User: The target is the MEKHLA domain-containing protein from Spizellomyces.

Target sequence: MWYHTPTTLGNVHRAIVSFHHYFNQTLVPFTARPSKNELLKVADTVYALPFIFLTHTGTPTGGHDPIYNFGNEKALSVFGRTPAELLQFPSRLSAGPDERTRREDFMREVAVKGCVKDYDCIRVKKDGSPLKMWDGYVWNVRDESGEIVGQAAMFKKWQDQ

Starting minibinder sequence: MSDDDDDEAEIYFSFIGFSSRNIPDFRFFTLDQFLLLYQIFKEMKRRGDDDDTILSRFLKKLR

Predicted structure:
């Protein structure tokens, strides 16, 4: 599987741990110091989840657009992108021009509060067509020391526009 | 996304919410236990079983 690299397995695990930290809810069970086999099982479980799950390496003060570093099977299918295409794609550019300011305001809110629920957005698929996503969760991804190293999002609902 | 896929995300979130409320230490389950209970929950919810019946089945499986 393309996401079985040590870096990506670590990012997925951090996103799952951070979800529990911010929302006090277990999206997938995890251990604090996972073995490599535990990281693989967590990532394989997240990859198969029946909703959109995405992570990127954005920081609130970064000088460059965040780049996606993981998308589960559902996210790849819905956006119409291969893994390679996703990993080269800045998350800011998934929003059309009218959505970019709203997205930046939302990302700033997440940076300050750490998380939001009930997020909705319109994004651009590979073919240029609009995709609405809603009933979303967005949260900061923390490393083992508590430092913010990215953001994650999941959406329970989506529809081609 | 097909018409029959639109509720699976909601079933999953119902499962984790139900389990968190009703099962101590749910967070510390193995992935195998977690996924087994999820499949049971999904099957029982789709056939219309109520929460008390589902919880009783979970507790039998965890013995």
């Amino acid at each position: 599987m393309w996401y079985h690299t040590p870096t990506t397995l670590g990012n997925v695990h951090r996103a799952i741990v951070s979800f529990h930290h911010y929302f006090n809810q277990t999206l997938v069970p995890f251990t604090a110091r996972p073995s490599k086999n535990e990281l693989l099982k967590v990532a394989d479980t997240v990859y198969a989840l029946p909703f959109i799950f995405l992570t990127h390496t954005g920081t609130p003060t970064g000088g460059h657009d965040p780049i996606y570093n993981f998308g589960n099977e559902k996210a790849l299918s819905v956006f119409g992108r291969t893994p390679a295409e996703l990993l080269q794609f800045p998350s800011r550019l998934s929003a059309g021009p009218d959505e970019r300011t709203r997205r930046e305001d939302f990302m700033r809110e997440v940076a300050v509060k750490g998380c939001v629920k009930d997020y909705d957005c319109i994004r651009v698929k590979k073919d240029g067509s609009p995709l609405k996503m809603w009933d979303g969760y967005v949260w900061n991804v923390r490393d083992e020391s508590g430092e913010i190293v990215g953001q994650a999002a999941m959406f329970k609902k989506w529809q081609d526009q | 996304m097909s018409d029959d896929d639109d509720d699976e995300a909601e079933i999953y979130f119902s499962f984790i919410g139900f389990s968190s409320r009703n099962i101590p230490d749910f967070r510390f389950f193995t992935l195998d236990q977690f996924l087994l209970l999820y499949q049971i929950f999904k099957e029982m919810k789709r056939r219309g079983d109520d929460d008390d019946t589902i919880l009783s089945r979970f507790l039998k499986k965890l013995r």

Expert: Every structure and binding outcome here is a prediction from a modeled interface, not a measurement.

User: What happens with E8Y in the binder's first helix and Y38W in its second?

Expert: The pair is predicted to be harmless but no help, so the starting design remains the running best. Tyr8 rests against target Pro50 just as Glu8 does. Tyr38 only grazes that proline, and the larger Trp38 finds no stable partner.

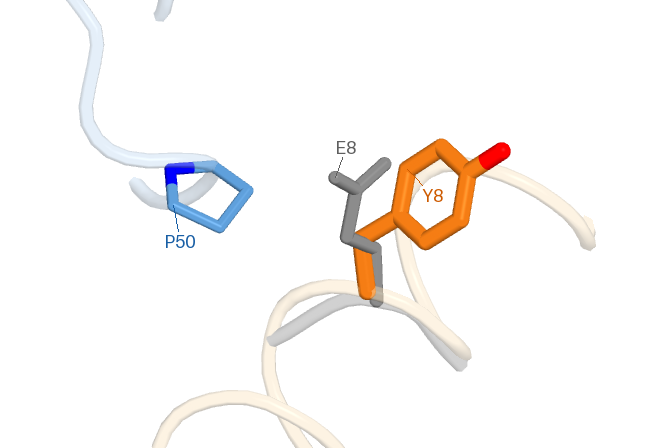
E8Y beside target Pro50, with the old side chain gray, the new one orange and the target blue. Dashes in these pictures mark polar contacts in a single prediction; a bond that most other predictions lack is treated as absent in the text.

User: What about A9W and F13Y, both in the first helix?

Expert: They are predicted to impair binding severely. In the running best, binder Ala9 and Phe13 both lie against target Phe51 and Lys156, with Phe13 also reaching target Leu27, Tyr137 and Met154. The mutant cannot be placed reliably. Extra bulk or a hydroxyl may suit this largely nonpolar patch poorly.

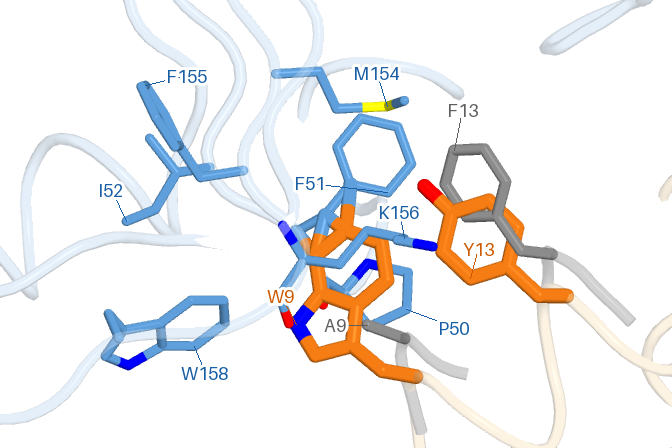
A9W and F13Y among target residues including Phe51, Met154 and Lys156.

User: And A9V, E10S and S20Q, along the same helix?

Expert: This mutant is predicted to boost binding and becomes the running best. Val9 keeps alanine's contacts and adds target Pro50 and Trp158. Ser10 gives up a salt bridge to target Lys156 but removes a negative charge near target Asp135. Where Ser20 has no lasting contact, the longer Gln20 hydrogen-bonds to the target backbone at Asn24 and Thr26. Binder Met1 and Asp6 also pick up target Lys157. Any of the substitutions could contribute.

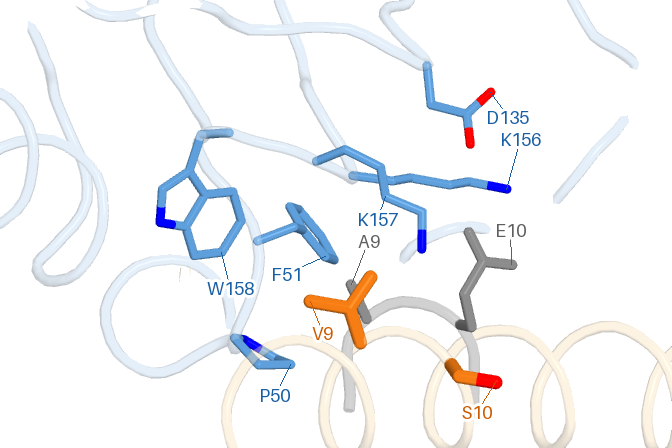
A9V and E10S with target Pro50, Phe51, Asp135 and Lys156 to Trp158.

User: How do F13L, R27Q and D32V fare?

Expert: They bring a large predicted loss, with no dependable binding arrangement. They replace the ring of Phe13, the loop residue Arg27 that meets target His20 and Phe30, and the second-helix Asp32 that pairs with target Lys41. With separate regions disturbed together, the cause is unclear.

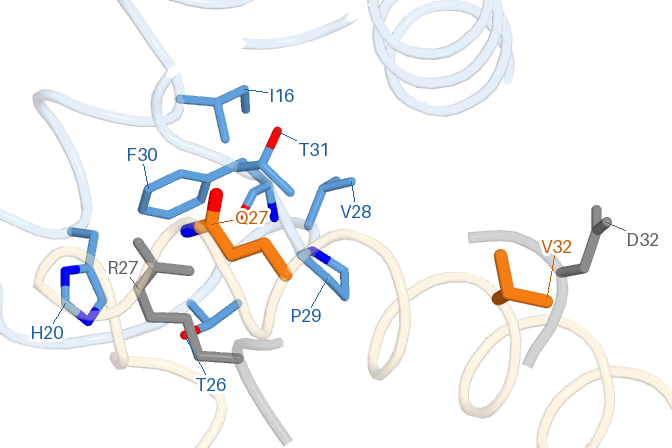
R27Q and D32V, overlaid on the earlier design's pose, with target residues including His20, Pro29 and Phe30.

User: What about M1F at the binder's tip, with L31R and L35T in the second helix?

Expert: These are predicted to be very harmful. Phe1 keeps target Trp158 but trades target Lys157 for Gln159. Arg31 retains target Lys41 but loses leucine's contact with target Val42, and Thr35 loses a faint touch on target Thr45. Binder Asp32 also loses its salt bridge. A positive charge beside the target's Lys41 may be unfavorable.

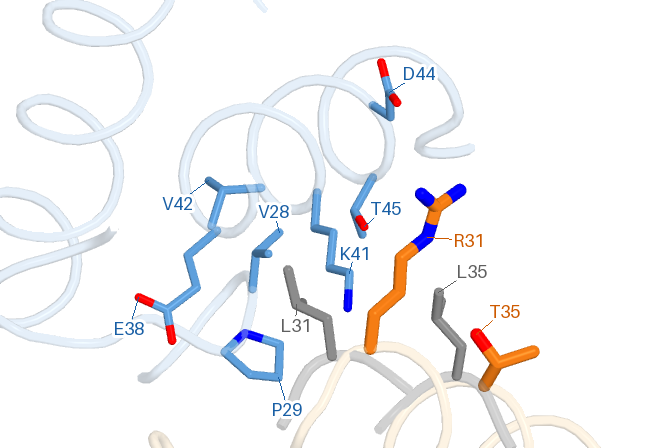
L31R and L35T near target Lys41, Val42 and Thr45.

User: Suppose F13Y comes with D32W and F34I?

Expert: The combination is predicted to diminish binding sharply, and its placement is uncertain. It removes the charge that pairs with target Lys41 and the ring that lies on target Pro29. Tyr13 now appears in two large losses, which casts suspicion on its hydroxyl, though neither mutant isolates it.

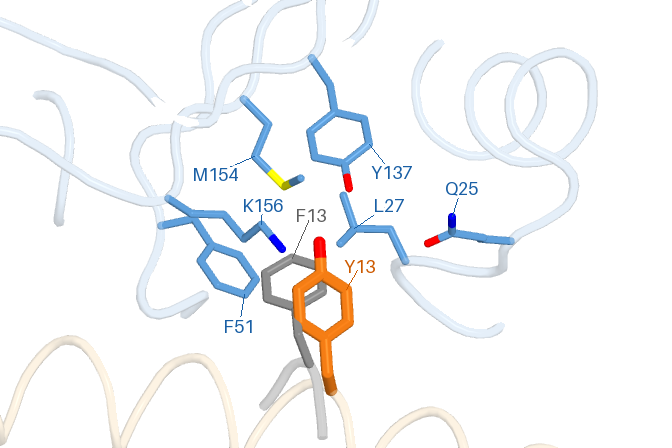
F13Y among target Leu27, Phe51, Tyr137 and Met154.

User: What do Y12V and Q20N do in the first helix?

Expert: The predicted loss is large. Binder Tyr12 hydrogen-bonds to the backbone of target Leu27 and nestles against target Leu49 and Phe51, whereas Val12 meets only target Pro50. The shorter Asn20 keeps the backbone bond to target Thr26 but not Asn24. Binder Phe13 also slips off target Leu27, so the damage may be spread across several positions.

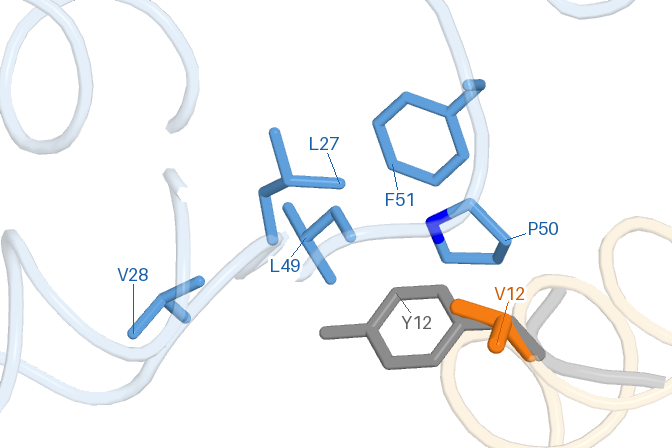
Y12V near target Leu27, Leu49, Pro50 and Phe51.

User: How about D5H and Q20D, plus F26W in the loop?

Expert: They are predicted to be harmful. His5 hydrogen-bonds to the backbone of target Trp158 but forfeits aspartate's salt bridge to target Lys74. Asp20, lacking glutamine's amide donor, loses its backbone bonds, and binder Met1 and Asp6 let go of target Lys157. Trp26 adds target Pro29, apparently too little to compensate.

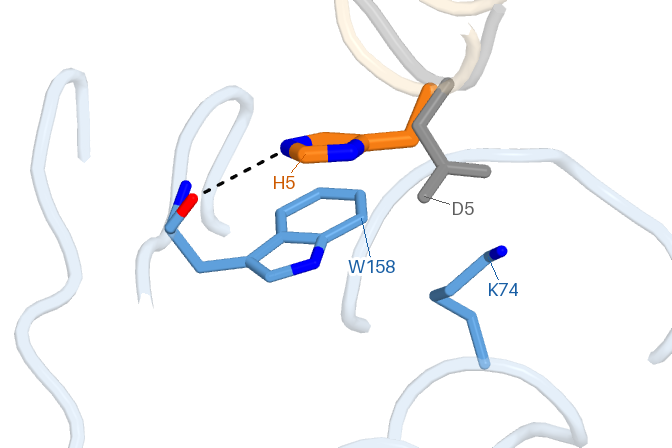
D5H with target Lys74 and Trp158.

User: And F34Y with L35A, in the second helix?

Expert: Predicted binding is essentially unchanged, and the running best stands. Tyr34 keeps phenylalanine's contact with target Pro29 and adds target Thr45, while Ala35 gives up only a glancing touch on that threonine. Leucine at binder position 35 therefore seems dispensable.

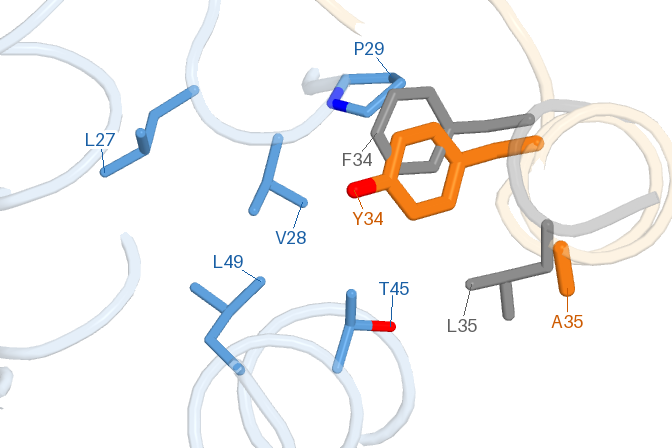
F34Y and L35A near target Pro29 and Thr45.

User: What happens with M1R and L31R?

Expert: Together they are predicted to impair binding greatly, and the binder sits differently. Arg1 loses methionine's hold on target Lys157 and Trp158. Arg31 meets target Asp44, Thr45 and Ala48, away from leucine's site on target Lys41 and Val42. Either or both of these binder positions may need a nonpolar side chain.

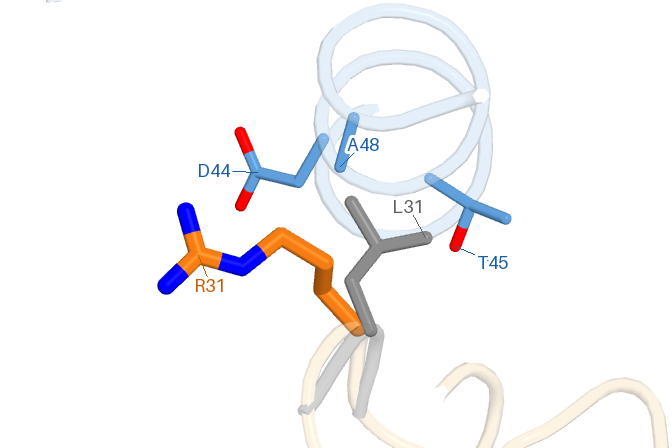
L31R with target Asp44, Thr45 and Ala48, the old binder overlaid on the new pose.

User: What about Q20L with the loop substitution F29G?

Expert: This is a heavy predicted loss, without a trustworthy model of the complex. Leucine's side chain cannot make glutamine's hydrogen bonds to target Asn24 and Thr26. Glycine removes the ring resting on target Pro29 and may also loosen the loop.

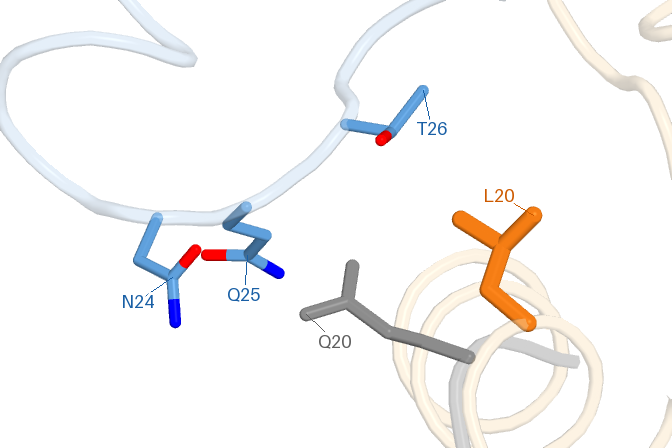
Q20L, overlaid on the earlier design's pose, with target Asn24, Gln25 and Thr26.

User: How do Y12I and Y38M compare with the running best?

Expert: They are predicted to be harmless, with no gain, and are not carried forward. Ile12 exchanges tyrosine's contacts for target Pro50, Met38 brushes target Leu49, and binder Phe34 gains target Thr45. Val12 makes the same exchange, so its mutant's loss may owe more to Q20N or to valine's smaller size.

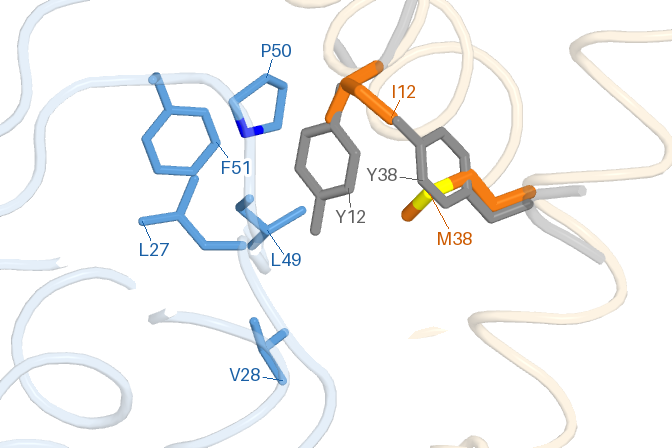
Y12I and Y38M near target Leu49, Pro50 and Phe51.

User: And D6M, Y12F and L35Y?

Expert: That set is predicted to be very harmful, leaving no convincing placement. Met6 cannot form aspartate's salt bridge to target Lys157, and Tyr35 adds bulk near target Thr45. Phe12 lacks the hydroxyl for bonding to target Leu27, but so does the tolerated Ile12, making that alone an unlikely explanation.

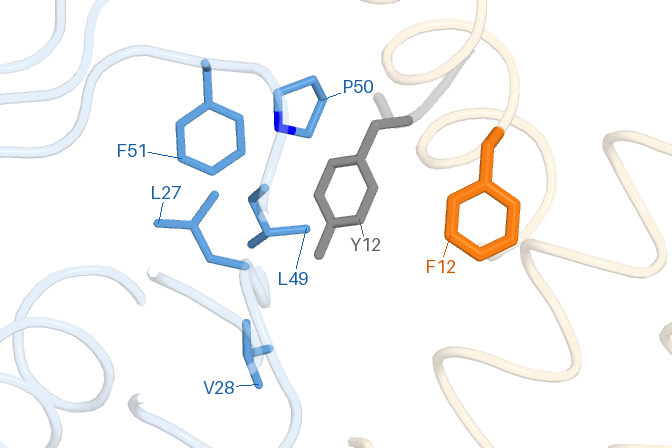
Y12F, overlaid on the earlier design's pose, with target Leu27, Leu49 and Phe51.

User: What do D5E and F29M do?

Expert: They are predicted to improve binding, and both join the running best. Glu5 keeps the salt bridge to target Lys74 and the contact with target Trp158, while Met29 takes phenylalanine's place on target Pro29. These unchanged partners do not explain the gain. It may come indirectly through binder Gln20, which adds hydrogen bonds to target Gln25 and Thr26.

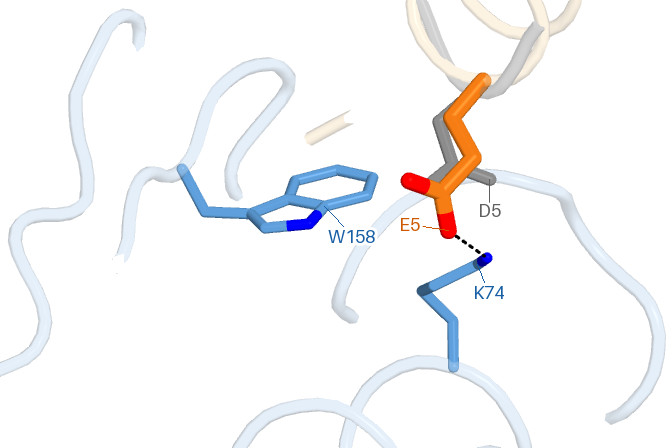
D5E with target Lys74 and Trp158.

User: What about E5Q and R27E?

Expert: The result is a predicted loss. Neutral Gln5 stays on target Trp158 but has no salt bridge to target Lys74. Glu27 keeps arginine's packing and its main-chain bond to target Phe30, yet loses the side-chain bond to that residue's backbone. Binder Gln20 also sheds its newly gained bonds. The missing polar contacts plausibly account for the decline.

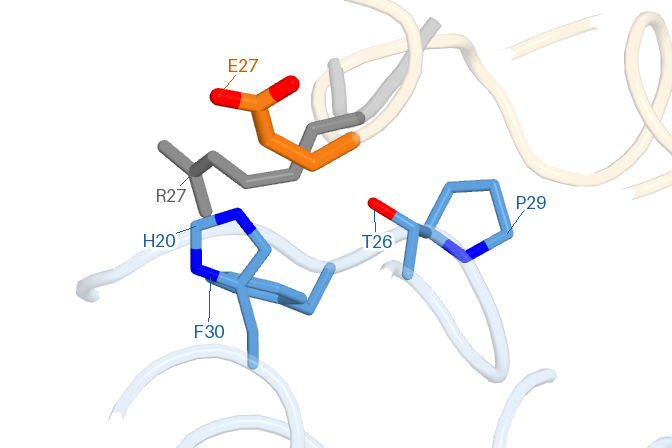
R27E among target His20, Thr26, Pro29 and Phe30.

User: How do F13M, I16V and L31W fare?

Expert: They are predicted to diminish binding greatly. Met13 keeps target Phe51 and Lys156 but loses target Leu27 and Met154. Val16 only skims target Gln25 and Leu27, where isoleucine sits snugly, and binder Gln20 loses some hydrogen bonds. Trp31 adds target Pro29 and Thr45, but its bulk, or thinner packing along the first helix, may outweigh that.

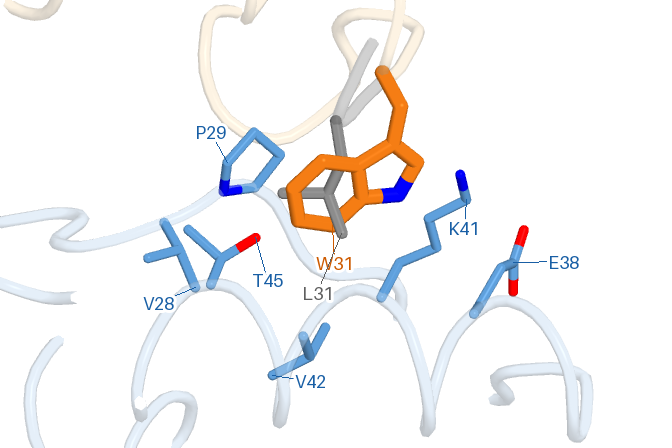
L31W near target Pro29, Lys41, Val42 and Thr45.

User: Which design is best overall, and what does this target want?

Expert: The best carries D5E, A9V, E10S, S20Q and F29M, a large predicted gain over the start, with a confidently modeled interface.

Final sequence: MSDDEDDEVSIYFSFIGFSQRNIPDFRFMTLDQFLLLYQIFKEMKRRGDDDDTILSRFLKKLR

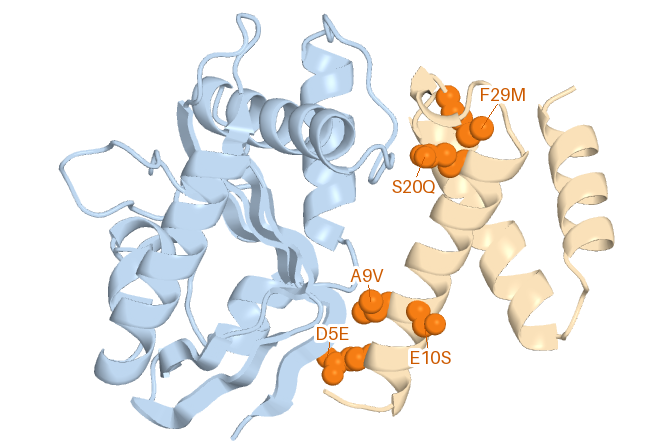
The final complex, with the target pale blue, the binder pale orange and side chains that differ from the start as orange spheres.

Because the substitutions come in groups, preferences at single positions are inferences. The predictions favor a nonpolar first-helix face, with compact Val9, aromatic Phe13 and Ile16 covering the target's Leu27, Pro50, Phe51 and Met154. They also favor nonpolar Met1 on target Trp158, Leu31 on target Val42, and Met29 plus an aromatic residue 34 on target Pro29.

Around that packing, they favor Gln20 and Arg27 hydrogen-bonding to the target loop from Asn24 to Phe30, and acidic binder residues 5, 6 and 32 facing target Lys74, Lys157 and Lys41, respectively. Binder positions 8 and 38 appear tolerant, and position 12 accepts tyrosine or isoleucine.

In the binder, the predictions argue against replacing Phe13, Gln20 or Arg27, removing those acidic charges, or placing tryptophan at 9, glycine at 29, or arginine or tryptophan at 31.